Interviewer: The binder covers a largely helical surface on a bacterial carrier domain-containing protein, where acidic side chains mingle with hydrophobic ones.

The target is: MLSEKELFEKLEDAIRAVLNTEEGDITKESMFKADLDAESIDYLDISYEIEQRTGVELDFTEALQYITEKKGDDITDISVQDIIDYMMLVLRKKEEEEKQ

The starting 94-residue minibinder is: PSEDEVRKRAVALFRGLFREVEARLREAAAKDITEEEFLRIAEGERKGLVEGAREFLGQYGADRLFRRLEIVINRFVALLSNALLIEMRARAAQ

Predicted starting complex, target first:
């Protein structure tokens, strides 16, 4: 199972592939829209790049539900950490299922 | 075209469409209209985006990509509409 550190490194690579972010300054606290200039449509490309690098299919419905439960229904932006938290949940669930 | 090429074409097309929808909904929210009328306008915009996605991606048989884009569309309109309703309510309370 990927560590949080390994996952962050893959997320950084995915973000740079889509958003043409200049070198440096992607952190776990970075906000996709406010800090990285993402638009809502960019999530389609970002999710594809994340899936290619991690092998984890992102269920947007589940991801959004998880994040809104943590931050509220009125959020307009998400952080890199939000994606990490969701994906670690998915990875732990898959590991638990495979042990059975 | 490859599934990757279709996805990139869809993103390029819908980037413009999302910006146009946002501009129209912000303009509508700034007018003296009811929340009910605003929500009807927003639902019309959402439906138009979904129909456009179905037409565009349907020509490529890109069923999975359509389902993902539909989710992105629905979230985009819902969150934008909620933010604009909050603004309309705040303005009405002044």

How are variants compared?

Designer: Each is set against the parent, the best design so far. The structures, and every verdict on whether binding rises, falls or holds, come from computation rather than measurement.

Interviewer: In binder helix 3, R68 forms salt bridges with target E51 and E57. What does R68L do?

Designer: Predicted affinity decreases. Leucine rests against target L44, which probably cannot make up for two lost charge pairs.

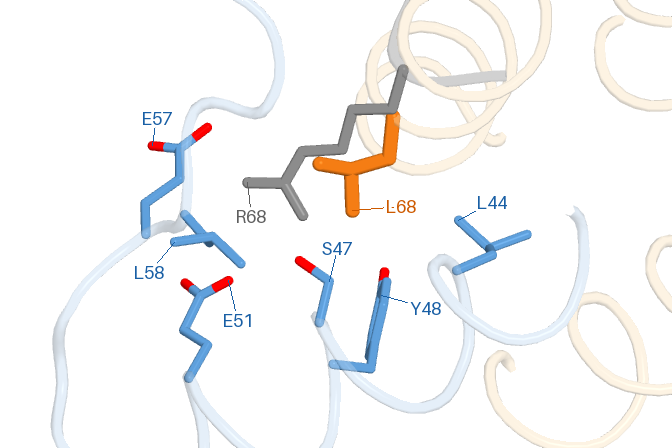
R68L near target L44, E51 and E57, with the old side chain gray, the new one orange and target residues blue. These views use one predicted model apiece and draw its polar contacts as dashes; a bond that most other predictions lack is treated as absent in the text.

Interviewer: And R15Y, in helix 1? The arginine lies against target E39 and I41, pairing with the charges of E39 and D42.

Designer: It is computed to be strongly unfavorable. Tyrosine keeps the packing and hydrogen-bonds to D42, but both salt bridges go, suggesting that charge matters here.

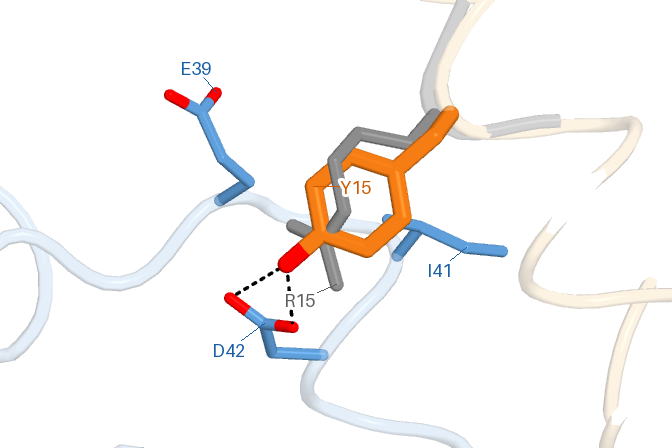
R15Y beside target E39, I41 and D42.

Interviewer: L69A shortens a helix 3 side chain that touches target L44. What follows?

Designer: A decrease in predicted affinity. Alanine hardly reaches L44, likely leaving that hydrophobic spot less well covered.

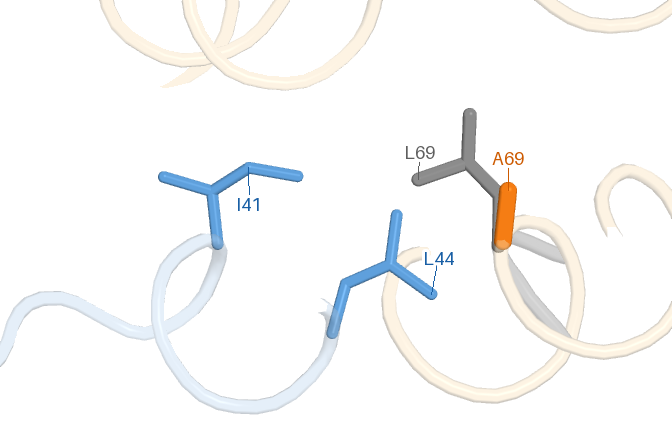
L69A with target I41 and L44.

Interviewer: R7, in helix 1, contacts target L44 and Y48 and forms a salt bridge with D45. How does R7E fare?

Designer: Predicted affinity decreases sharply. Glutamate still meets L44 but puts a negative charge near D45, presumably turning attraction into repulsion.

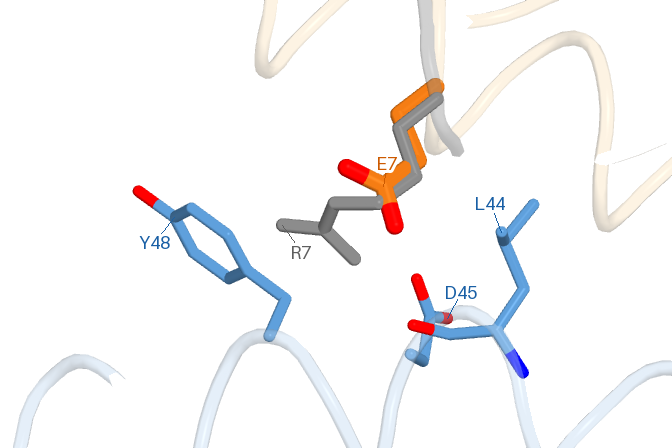
R7E beside target L44, D45 and Y48.

Interviewer: Further along that helix, R19 pairs with target E39. What about R19N?

Designer: Predicted affinity is essentially unchanged, and the parent stays. Asparagine makes no lasting target contact, while binder R64 now touches target E57. The bridge may be dispensable because binder R15 also pairs with E39.

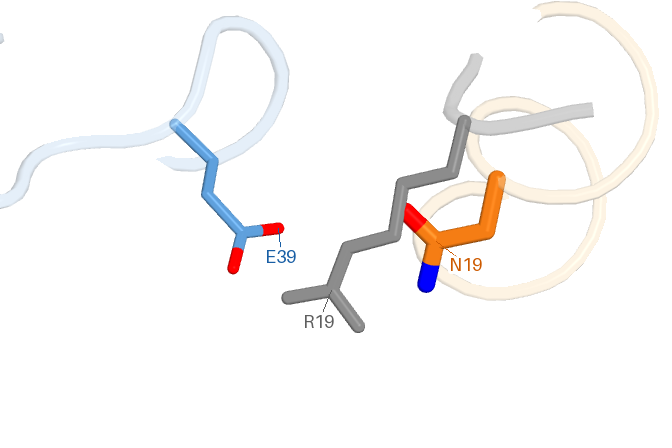
R19N with target E39.

Interviewer: D4, early in helix 1, only grazes target Y48. What happens with D4N?

Designer: The substitution is computed to be favorable, and this variant becomes the parent. Asparagine also just grazes Y48, but binder R64 gains contact with target E57, and binder R68 with target F60 and the L58 backbone. Removing a negative charge near an acidic surface may help, though the local contacts don't establish that.

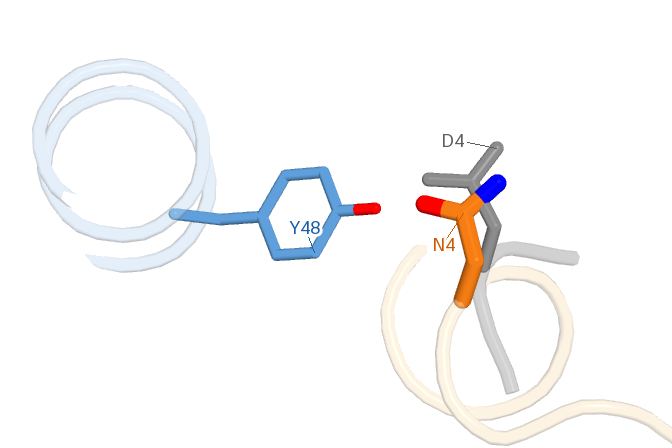
D4N near target Y48.

Interviewer: E87K reverses a charge in helix 3, at a position without steady target contact. The result?

Designer: Predicted affinity decreases. Lysine stays clear of the target too. Binder K8 gains a bridge to target D45, while binder R68 and V72 lose target F60 and L44, respectively. The cause is unclear, but extra positive charge does not automatically help.

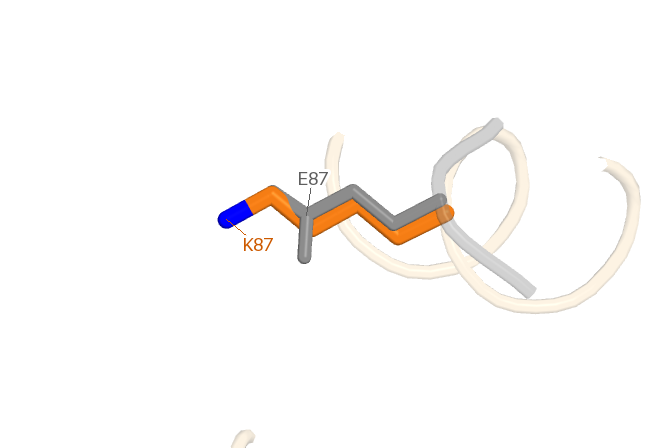
E87K, with no target residue close enough to draw.

Interviewer: In this parent, R7 pairs with target D45 and leans on Y48. What does R7M give?

Designer: It is computed to be unfavorable. Methionine touches target L44, D45 and Y48 but cannot form the salt bridge. Binder K8 now pairs with D45, apparently without fully compensating.

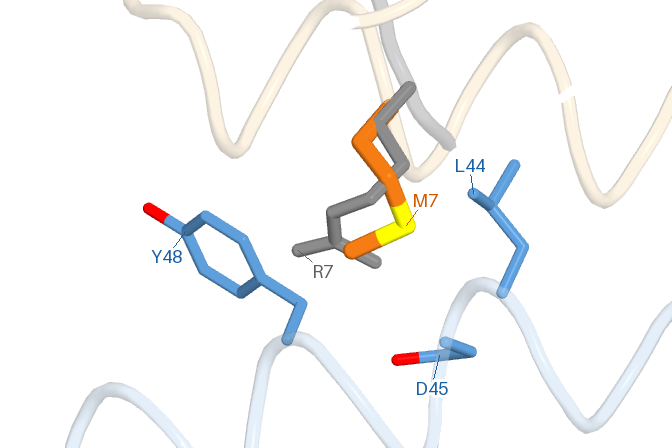
R7M among target L44, D45 and Y48.

Interviewer: One turn along, V11 nestles against target I41, L44 and D45. And V11E?

Designer: That decreases predicted affinity. Glutamate gives up the packing and sits near the like charge of D45. Both probably contribute, although helix 3 contacts also rearrange.

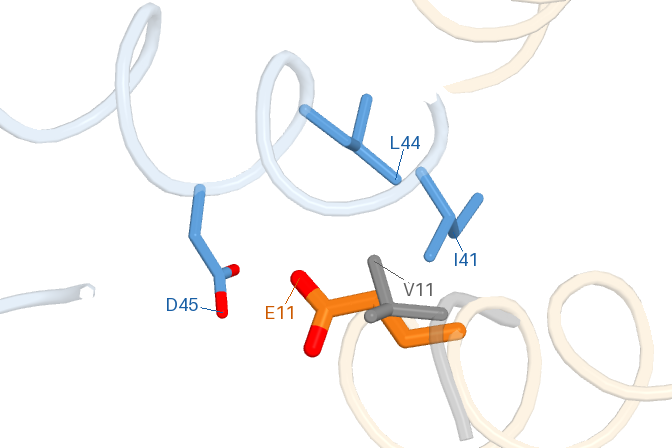
V11E facing target I41, L44 and D45.

Interviewer: Binder R68 now pairs with target E51, hydrogen-bonds to the L58 backbone and touches F60. How does R68L fare in this setting?

Designer: Predicted affinity decreases here as well. Leucine trades those partners for target L44, so arginine's reach and polar tip seem useful in both backgrounds.

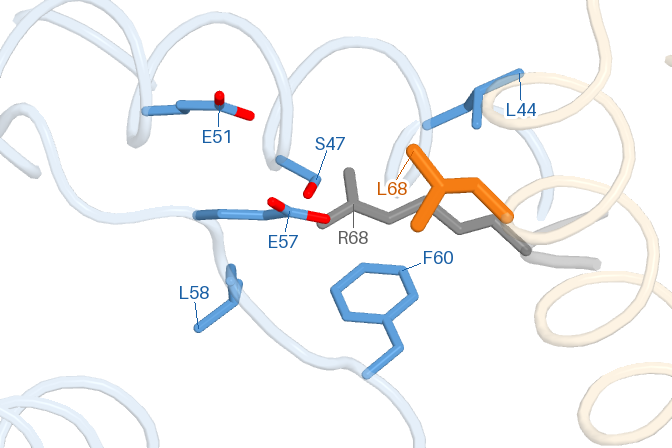
R68L with target L44, E51, L58 and F60.

Interviewer: I71, in helix 3, rests on target F60. What comes of I71Q?

Designer: Predicted affinity increases, and I71Q is carried forward with D4N. Glutamine still touches F60 and adds hydrogen bonds to its backbone and to target D59. Satisfying those polar groups plausibly explains the gain, though other contacts shift too, with binder R75 reaching target Y43 and I78.

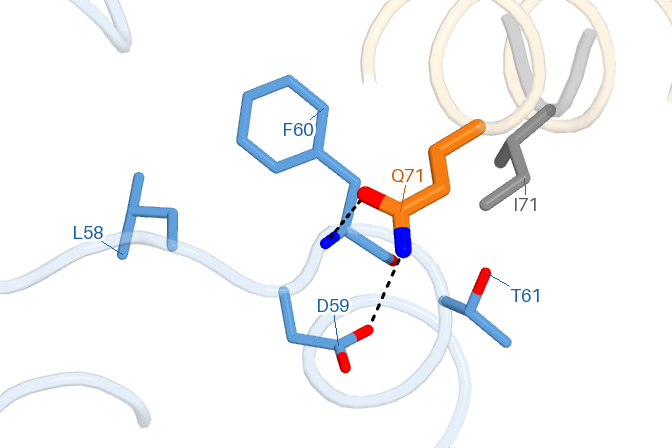
I71Q beside target D59 and F60.

Interviewer: Back in helix 1, F18 covers target S40 and I41. What about F18L?

Designer: There is a large decrease in predicted affinity. Leucine retains only I41, and binder Q71 and V72 lose their contacts with target F60. The ring's bulk may help seat both helices.

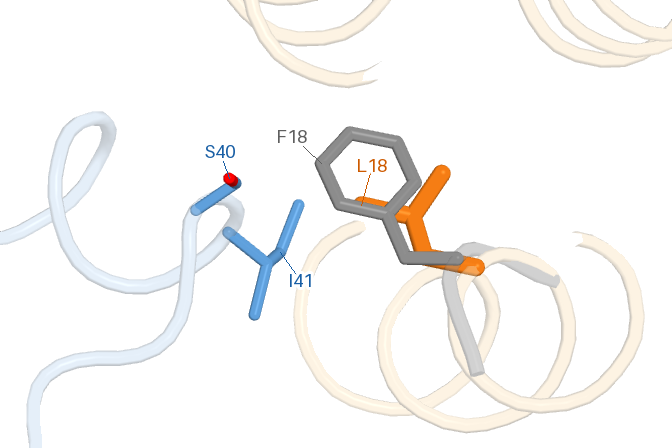
F18L with target S40 and I41.

Interviewer: R7F puts a ring where arginine touches target L44 and Y48 and pairs with D45. How does it compare?

Designer: It is computed to be highly unfavorable. Phenylalanine contacts all three but has no charge to offer. Binder V11 and F14 also lose target I41, and V11 loses L44, so the rigid ring may disturb neighboring packing.

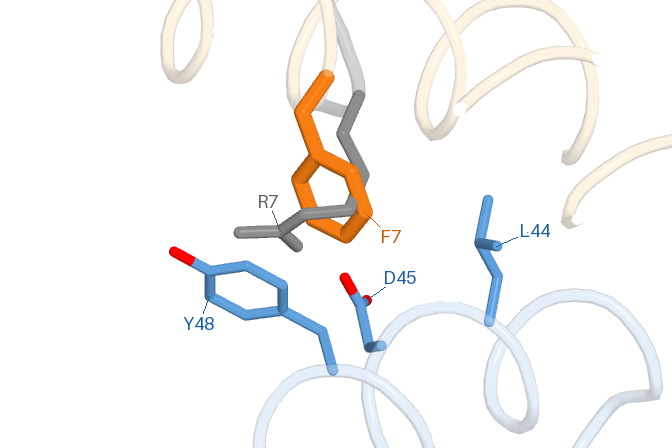
R7F among target L44, D45 and Y48.

Interviewer: And R7E, replacing that same D45-paired arginine in the current parent?

Designer: Again predicted affinity decreases steeply. The binder is modelled in a different pose, with glutamate against target S40 and near the negative E39. Repulsion from this acidic region may drive the shift.

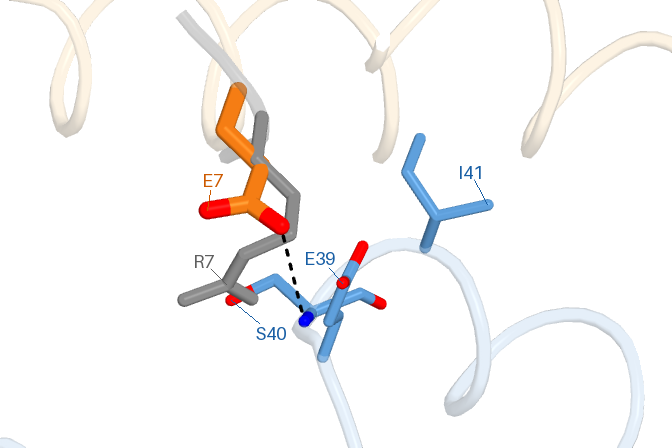
R7E near target E39, S40 and I41, with the old binder laid onto the new pose.

Interviewer: In helix 3, R75 lies against target Y43, F60 and I78. What does R75M do?

Designer: It increases predicted affinity and joins the parent. Methionine keeps those contacts and adds target L64. A flexible, uncharged chain likely suits this hydrophobic cluster, where arginine has no salt bridge. Contacts shift elsewhere too, and binder Q71 loses its hydrogen bond to target D59.

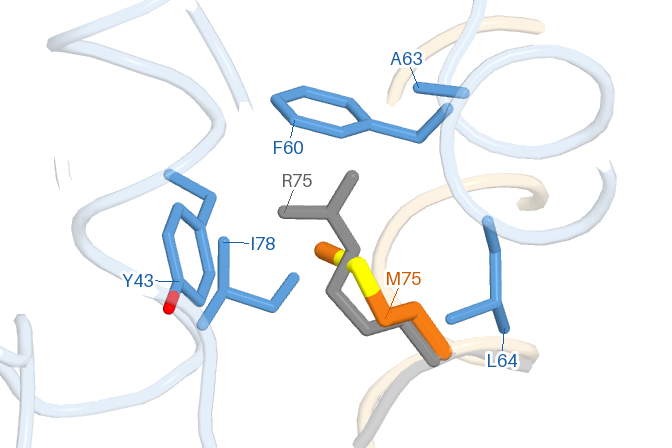
R75M among target Y43, F60, L64 and I78.

Interviewer: Nearby, binder V72 touches target Y43, L44 and F60. And V72Y?

Designer: The variant is computed to be unfavorable. Tyrosine keeps all three and hydrogen-bonds to target S47, but binder R68 loses its bridge to target E57. The larger ring may crowd its neighbors.

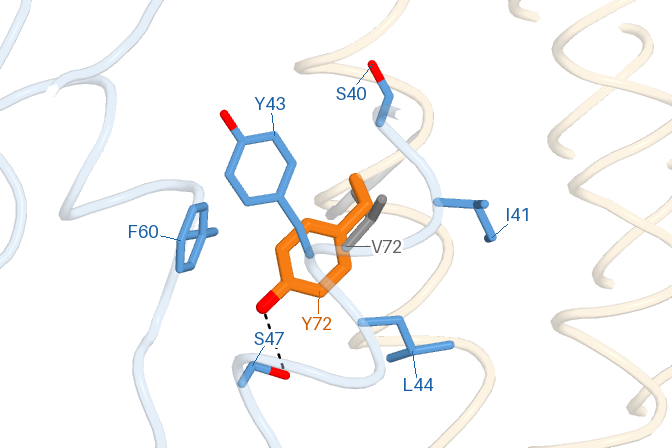
V72Y with target Y43, L44, S47 and F60.

Interviewer: Which design ranks highest overall?

Designer: D4N/I71Q/R75M, with a confidently modelled interface and predicted affinity far above the start.

Its sequence is: PSENEVRKRAVALFRGLFREVEARLREAAAKDITEEEFLRIAEGERKGLVEGAREFLGQYGADRLFRRLEQVINMFVALLSNALLIEMRARAAQ

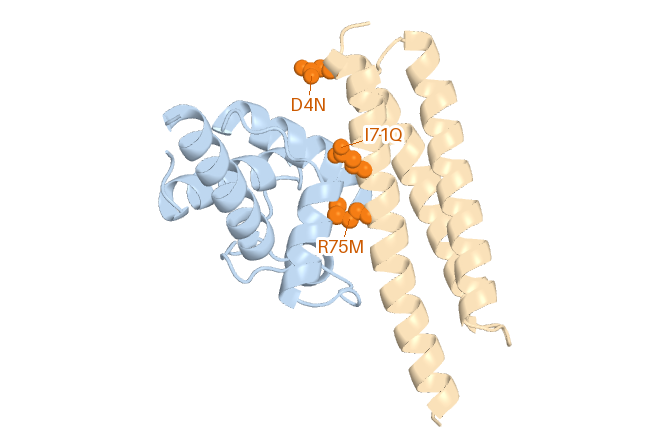
The final complex, target pale blue and binder pale orange, with the D4N/I71Q/R75M side chains as orange spheres.

Interviewer: What does this target want from a binder?

Designer: On helix 1, the predictions favor arginines at 7 and 15, paired with target D45, E39 and D42, alongside valine at 11 and phenylalanine at 18 over target I41. Neutral asparagine is preferred to aspartate at 4, while 19 tolerates losing its charge.

On helix 3, they favor arginine at 68 for target E51 and E57, leucine at 69 against target L44, and glutamine at 71 for the target's F60 backbone. Compact valine at 72 and flexible methionine at 75 suit the hydrophobic patch around target Y43 and F60.

They argue against placing acids next to target D45, giving up the salt bridges at binder positions 7, 15 or 68 for packing, shrinking 18 or 69, putting a bulky ring at 72, or reversing the charge at 87.